User: What chemical problem does this site on the group II intron maturase-specific domain-containing protein from Spirobacillus cienkowskii pose for a 79-residue minibinder?

Target: MSKKSAFNIREVIRHWKLKHWTQSDIREIAEKLNPVISGWLNYYCAHYGSKALQIIAKAVNSHLIKWAKRKFKKNRDSYNKSCEMIKRLHQQYPNLFIHWARCKTIIYNG

Starting binder: DEYERLLVRLFRELDEEEQQPFLDFAERTRRNLAPFASFDSGEQFAQFFFALLVNAAEEVLERRRRRRRRKKKKKKKKH

This is the structural model for those sequences.
Amino acid sequence: MSKKSAFNIREVIRHWKLKHWTQSDIREIAEKLNPVISGWLNYYCAHYGSKALQIIAKAVNSHLIKWAKRKFKKNRDSYNKSCEMIKRLHQQYPNLFIHWARCKTIIYNG
Amino acid sequence: DEYERLLVRLFRELDEEEQQPFLDFAERTRRNLAPFASFDSGEQFAQFFFALLVNAAEEVLERRRRRRRRKKKKKKKKH
């Protein structure tokens, strides 16, 4: 998966503006995102394998973390608390998102 | 508009075997992105949609160029 394709996928995700979806719960978000994530993984993983999975999974999860930070008062001042919430949800509901089901451990470089 | 014309040229450069998987990807991408309320206008949606497809097509062509370079290296090593 090229750097340019990864950049454009990240830009599409950024324009979703998930952090503003504070009226939605995580199940509603998964219903809207899973068809898109599935399409991306099916196409790019057929050609690029696990590298594409990590790139896409990290990008979607980083925005889910921003959403959790804004939605929940206990997380509002801490990205790390939001990140731990998303990791816990992934463990508790491993099939909620397509990228969660396909990737048990998502690697964050930050 | 600019990305749309570029996409048509890139699509025509794809081999027949590459064209149908690309069309399937494009159709799924269009269908799956259309419901998102985060796009402010049809023009903004079209720009991001076509840019995504342009890069996907360029990626297929770049992979083909890499395979052709590898074949040339193998032939030169035999000489």

Model: The mostly helical site mixes tryptophans, tyrosines and histidines with small and polar side chains, so a binder must cover greasy surface without stranding polar groups. The starting design has no reliable placement there. All structures and binding effects here are computed, not measured.

User: For the first trial, what's the verdict on R28->E with R63->H in the binder?

Model: Unfavourable, with weaker predicted binding. The pair removes positive charge from helices 2 and 3, but neither version docks convincingly, so contacts cannot explain the drop.

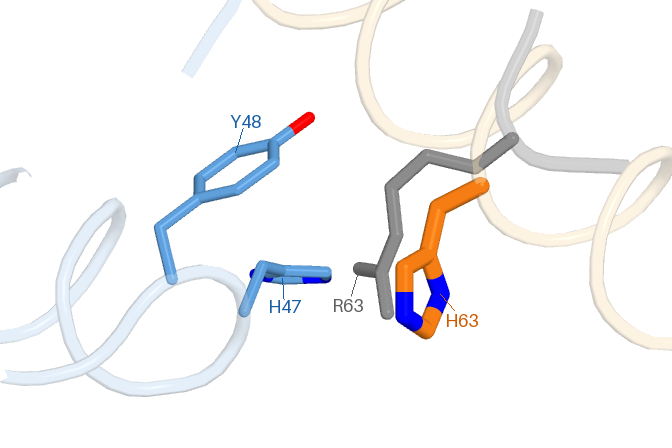
Binder R63->H near target H47 and Y48, with the old side chain gray, the new one orange and target residues blue. The close-ups each come from a single predicted structure, whose polar contacts are dashed; the text counts only contacts that most of the models share.

User: Characterise the effect of F25->M with E59->D.

Model: Very favourable: predicted binding improves greatly, and this becomes the working design. A defined complex appears, with M25 in helix 2 lying against the target's G39, W40 and Y43. In helix 3, D59 hydrogen-bonds to target S2, S5 and Y48. Flexible methionine may mould to the rings while the shorter acid suits the serines, but their shares cannot be separated.

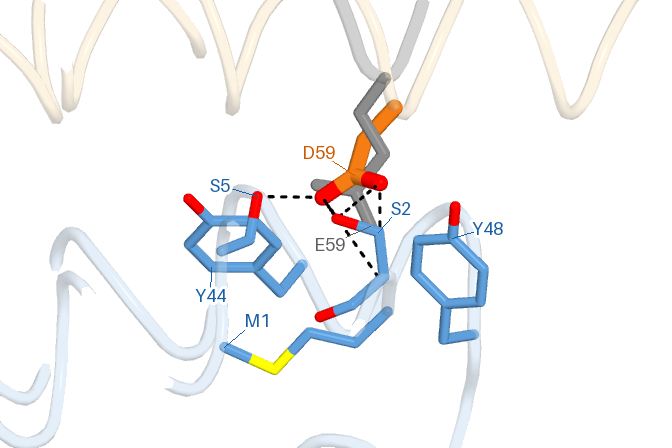
Binder E59->D with target S2, S5 and Y48.

User: Suppose F36->M and A37->S go in. What happens to binding?

Model: It is predicted to decrease. In the binder's loop, M36 keeps phenylalanine's contacts with target W16 and W21 and adds K32. S37 grazes target H15, where alanine had no lasting contact. These changes don't account for the decline.

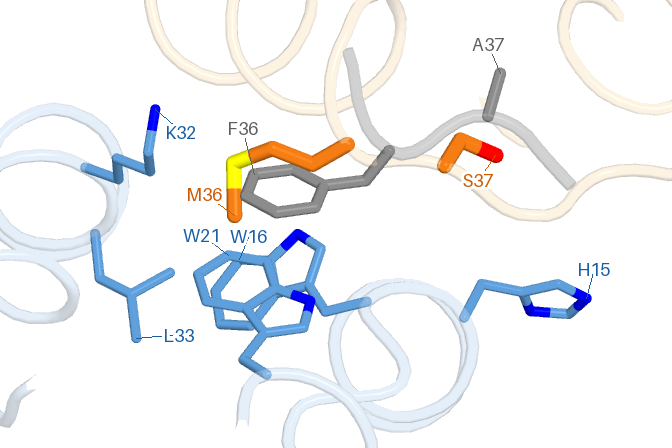
Binder F36->M and A37->S near target H15, W16, W21 and K32.

User: Does M25->F with F39->L do anything to binding at all?

Model: Yes, it weakens it sharply in the prediction, and the docking becomes unreliable. M25 lay on target G39, W40 and Y43, and loop residue F39 on target H15. Leucine may lack the flat face that suits histidine, though either replacement could be responsible.

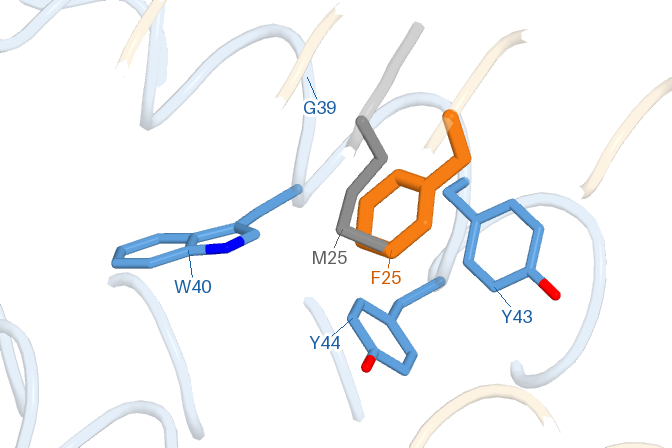
Binder M25->F with target G39, W40 and Y43.

User: Assuming the L52->F variant were built, would it beat the working design?

Model: Probably not; they're predicted to be even, so leucine stays. From helix 3, leucine touches only target N8, while phenylalanine also reaches I9, V12 and W40. Binder N55 and A56 each lose a contact, perhaps offsetting the extra coverage.

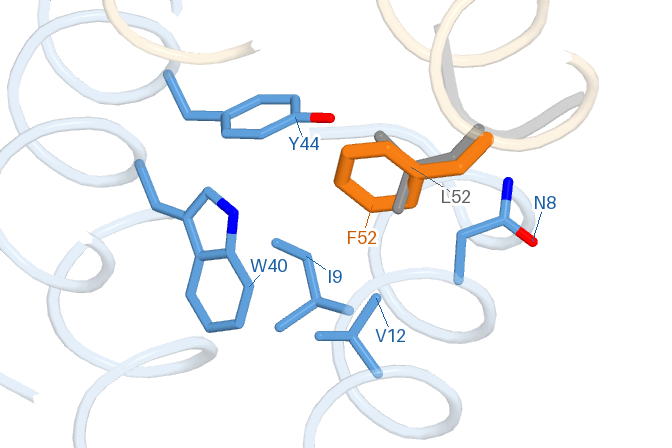
Binder L52->F with target N8, I9, V12 and W40.

User: Is D59->N with R63->W an improvement or a regression?

Model: A large predicted regression, with no dependable complex left. D59 bonded to the target's serines, and R63 to the backbone of target H47. Asparagine gives up the charge and an acceptor oxygen, and tryptophan lacks arginine's flexible reach. Either might disrupt this polar cluster.

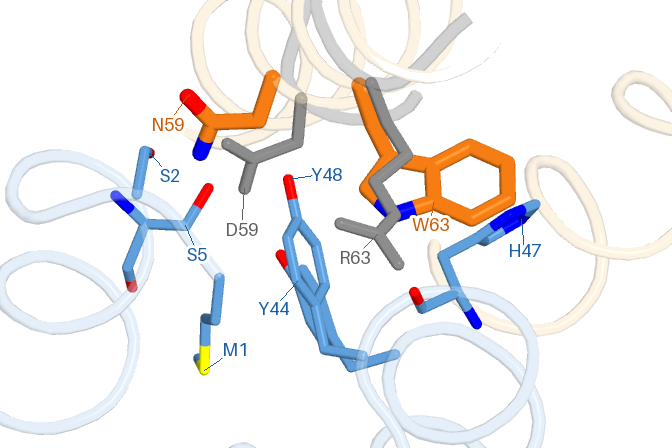
Binder D59->N and R63->W, laid onto the earlier design's pose, near target S2, S5, H47 and Y48.

User: What's the verdict on E27->R with R28->L?

Model: Very unfavourable, with much weaker predicted binding and no settled placement. In helix 2, E27 had no persistent contact, whereas R28 rested on target P35 and hydrogen-bonded to its backbone. Leucine's side chain cannot donate that bond, making it the likelier culprit.

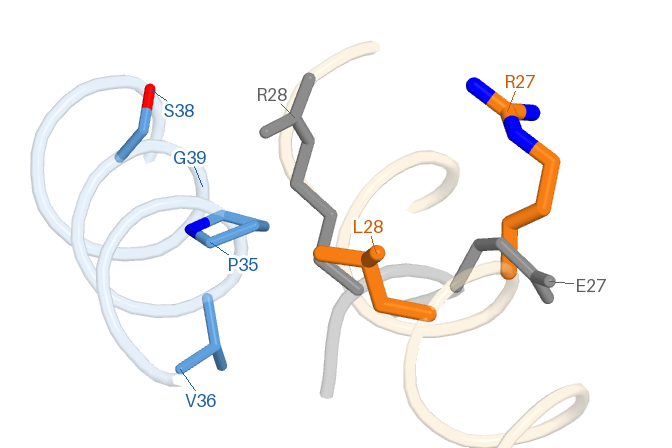
Binder R28->L and E27->R, laid onto the earlier design's pose, near target P35 and V36.

User: Characterise the effect of F48->Y.

Model: Unfavourable: predicted binding suffers badly, and the model no longer places the binder with confidence. F48 in helix 3 sat against target E11 and V12. Tyrosine adds only a hydroxyl, which presumably lacks room or is buried without a partner.

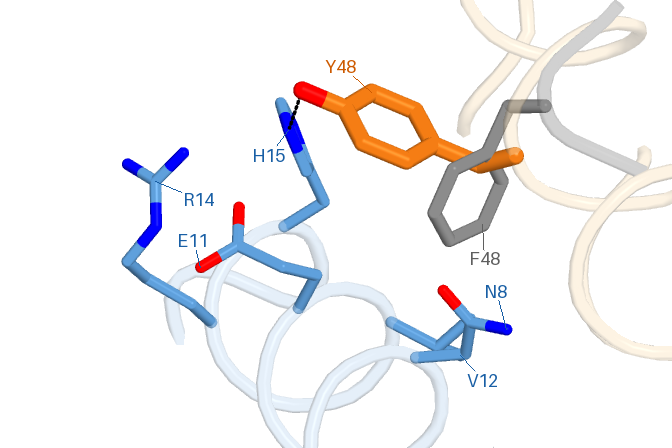
Binder F48->Y with target E11, V12 and H15.

User: What happens to binding with N32->S?

Model: It is predicted to increase, and serine joins the working design. Both residues hydrogen-bond to target W16 and touch W16 and V36. Binder R28 now also meets target V36, and binder T29 meets V12, suggesting that the smaller side chain lets helix 2 nestle closer.

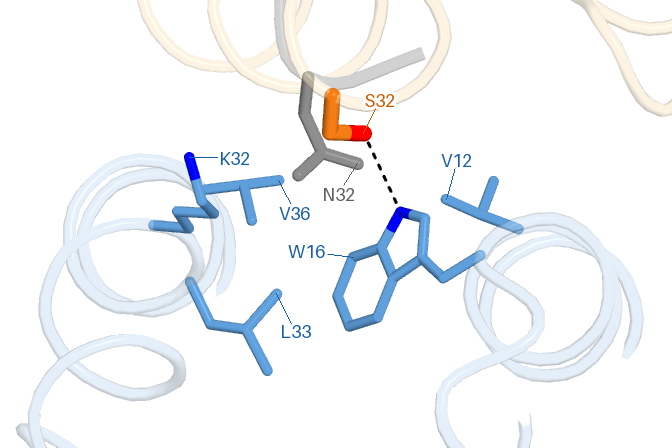
Binder N32->S with target V12, W16 and V36.

User: Does F22->I with R28->L do anything to binding?

Model: Yes, the model has it much weaker. Both in helix 2, I22 still touches target Y43 and L28 still touches P35 and V36, but the bond to the P35 backbone disappears. Binder M25 and A56 also lose contacts. Two poor variants now share L28, which implicates it, although losing the ring at 22 may matter too.

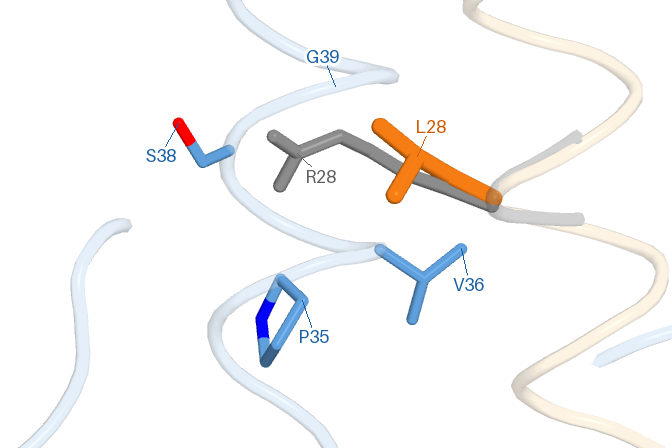
Binder R28->L with target P35 and V36.

User: Would a variant with E18->I and L52->F beat the working design?

Model: Probably not; it is predicted to fall far short. E18 in helix 2 only brushed target Y43 and H47, while I18 rests on H47. F52 extends from target N8 to I9 and V12, and binder N55 loses its bond to N8. Since F52 alone was neutral earlier, suspicion falls on replacing the acid near histidine with a hydrocarbon.

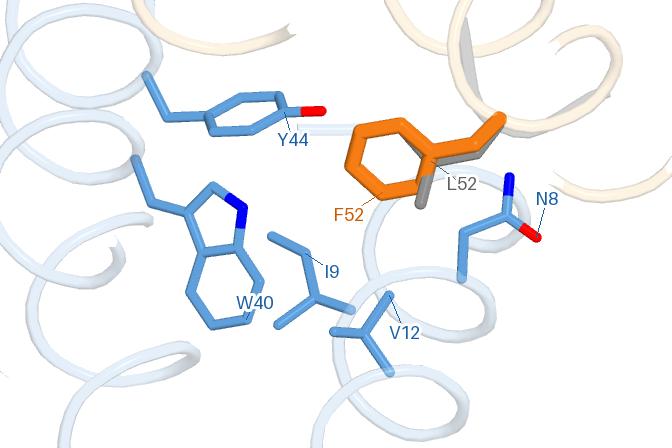
Binder L52->F with target N8, I9 and V12.

User: Is M25->F with R63->Y an improvement or a regression?

Model: Neither; it is predicted to perform on par and isn't kept. F25 retains target W40 and Y43, trading G39 for I9 and Y44. Y63 lies on target H47 and Y48 without arginine's backbone bond. Both positions can thus accept rings, which points tentatively to F39->L and D59->N in the earlier pairs.

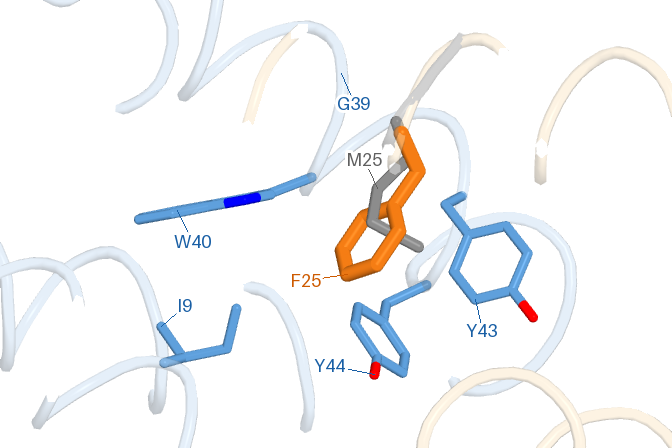
Binder M25->F with target I9, W40, Y43 and Y44.

User: What's the verdict on P21->A with S38->D?

Model: Neutral. Predicted binding is about unchanged, and the working design stands. Proline in helix 2 skimmed target Y43, and alanine skims N42 and Y43. In the binder's loop, D38 loses serine's hydrogen bond to target H15, so that bond looks dispensable.

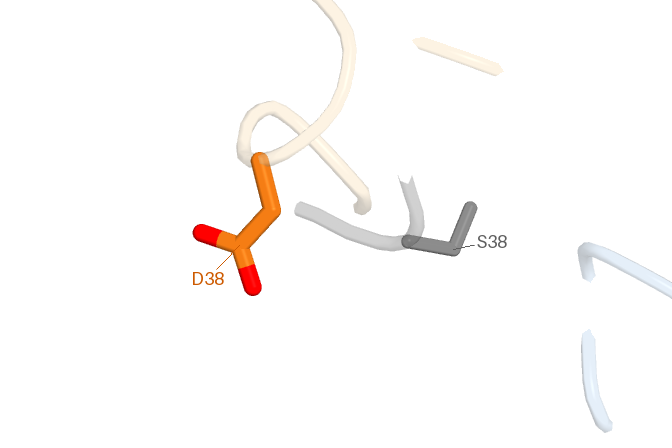
Binder S38->D, with the old binder laid onto the new pose and no target residue close enough to draw.

User: Characterise the effect of L52->Q.

Model: Unfavourable: predicted binding suffers. Glutamine keeps leucine's contact with target N8 and adds V12, but forms no hydrogen bond. An unpaired amide beside valine probably costs more than the nonpolar leucine or phenylalanine.

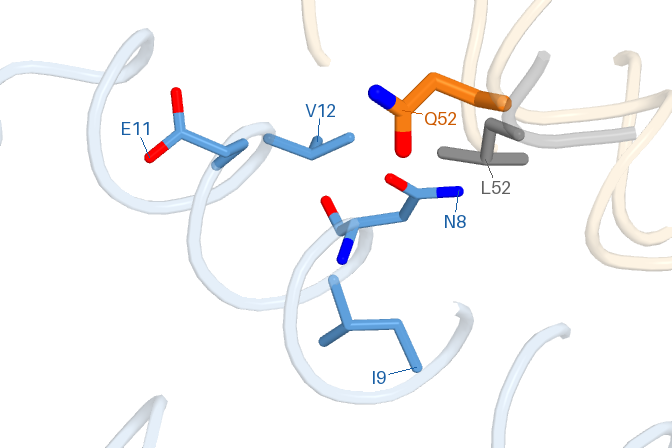
Binder L52->Q with target N8 and V12.

User: Say E18->D and A37->S are introduced. What happens to binding?

Model: The model says it increases, and both enter the working design. D18 hydrogen-bonds to target H47, which glutamate only grazed, and binder R64 now touches H47 too. Position 37 has no lasting contact either way, so the shorter acid is the more plausible source of the gain.

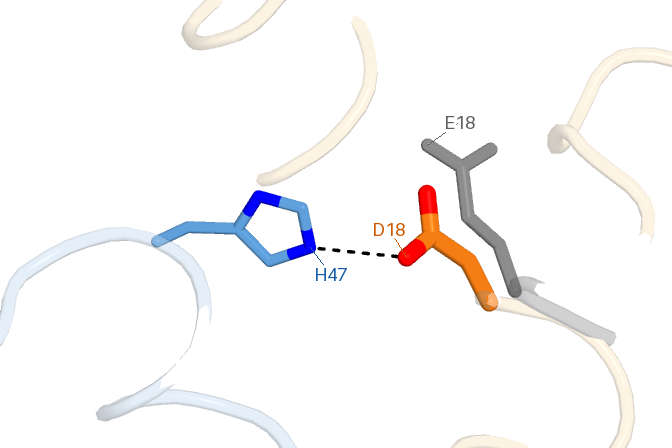
Binder E18->D with target H47.

User: Does L52->F with R64->M do anything to binding?

Model: Not really, it's predicted to be neutral and isn't adopted. F52 again adds target I9 and V12 to N8. M64 in helix 3 touches target H47 as arginine did, suggesting that this contact needs no charge.

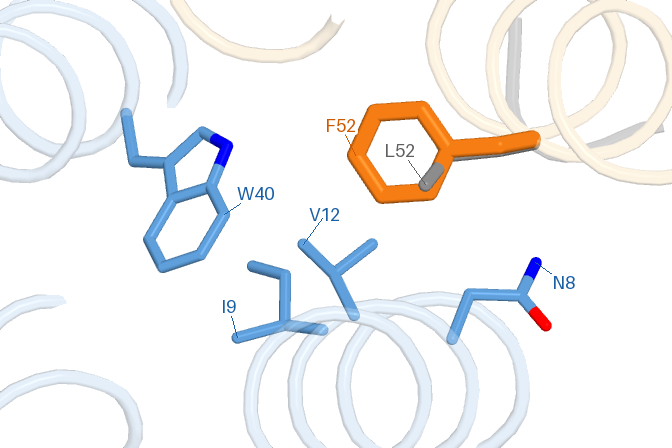
Binder L52->F with target N8, I9 and V12.

User: Would a variant with E17->R and F36->M beat the working design?

Model: Probably not; they're expected to be even, so neither is kept. Position 17 in helix 2 and loop position 36 make no sustained target contact before or after. F36 no longer rests on the tryptophans, which may explain why replacing it is harmless here.

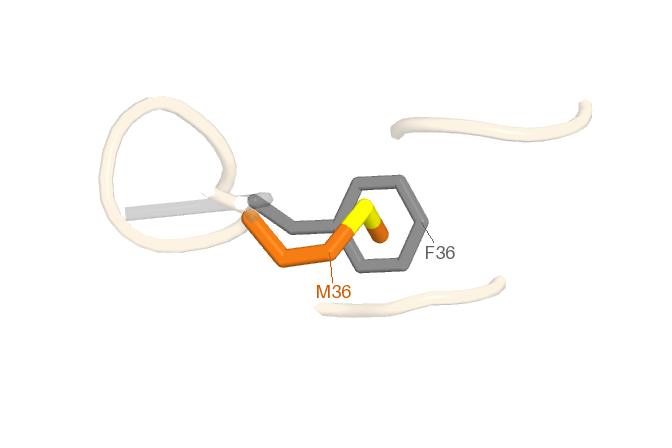
Binder F36->M, with no target residue close enough to draw.

User: Which design is best overall, and what does this target want?

Model: The best carries E18->D, F25->M, N32->S, A37->S and E59->D, and is predicted to bind far better than the start, with a confidently modelled interface.

Final binder: DEYERLLVRLFRELDEEDQQPFLDMAERTRRSLAPFSSFDSGEQFAQFFFALLVNAAEDVLERRRRRRRRKKKKKKKKH

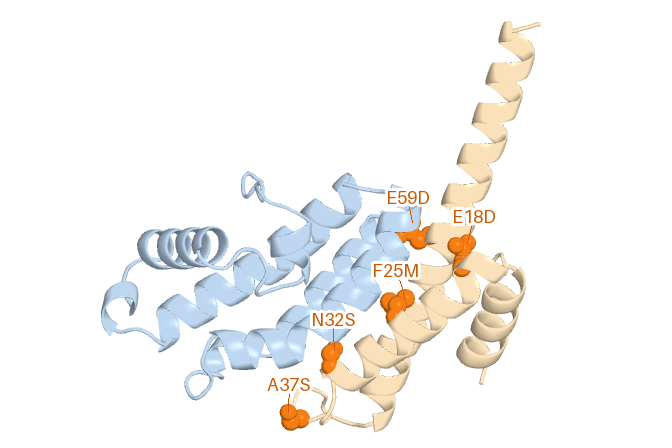
The final complex, with the target pale blue, the binder pale orange and side chains differing from the start as orange spheres.

The predictions favor short polar side chains at three binder positions: D59 facing target S2, S5 and Y48, D18 facing H47, and S32 facing W16. They also favor keeping the long donor R28 at the target's P35 backbone. Nonpolar coverage comes from binder F22 on target Y43, methionine or phenylalanine at 25 on W40 and Y43, F39 on H15, F48 on E11 and V12, and leucine or phenylalanine at 52 by N8. Binder positions 63 and 64, beside target H47, appear more forgiving.

The clearest things to avoid are tyrosine at binder position 48 and glutamine at 52. Isoleucine at 18 or 22, leucine at 28 or 39, and asparagine at 59 are suspect, though each appeared only in a pair. Extra contacts alone do not reliably improve predicted binding.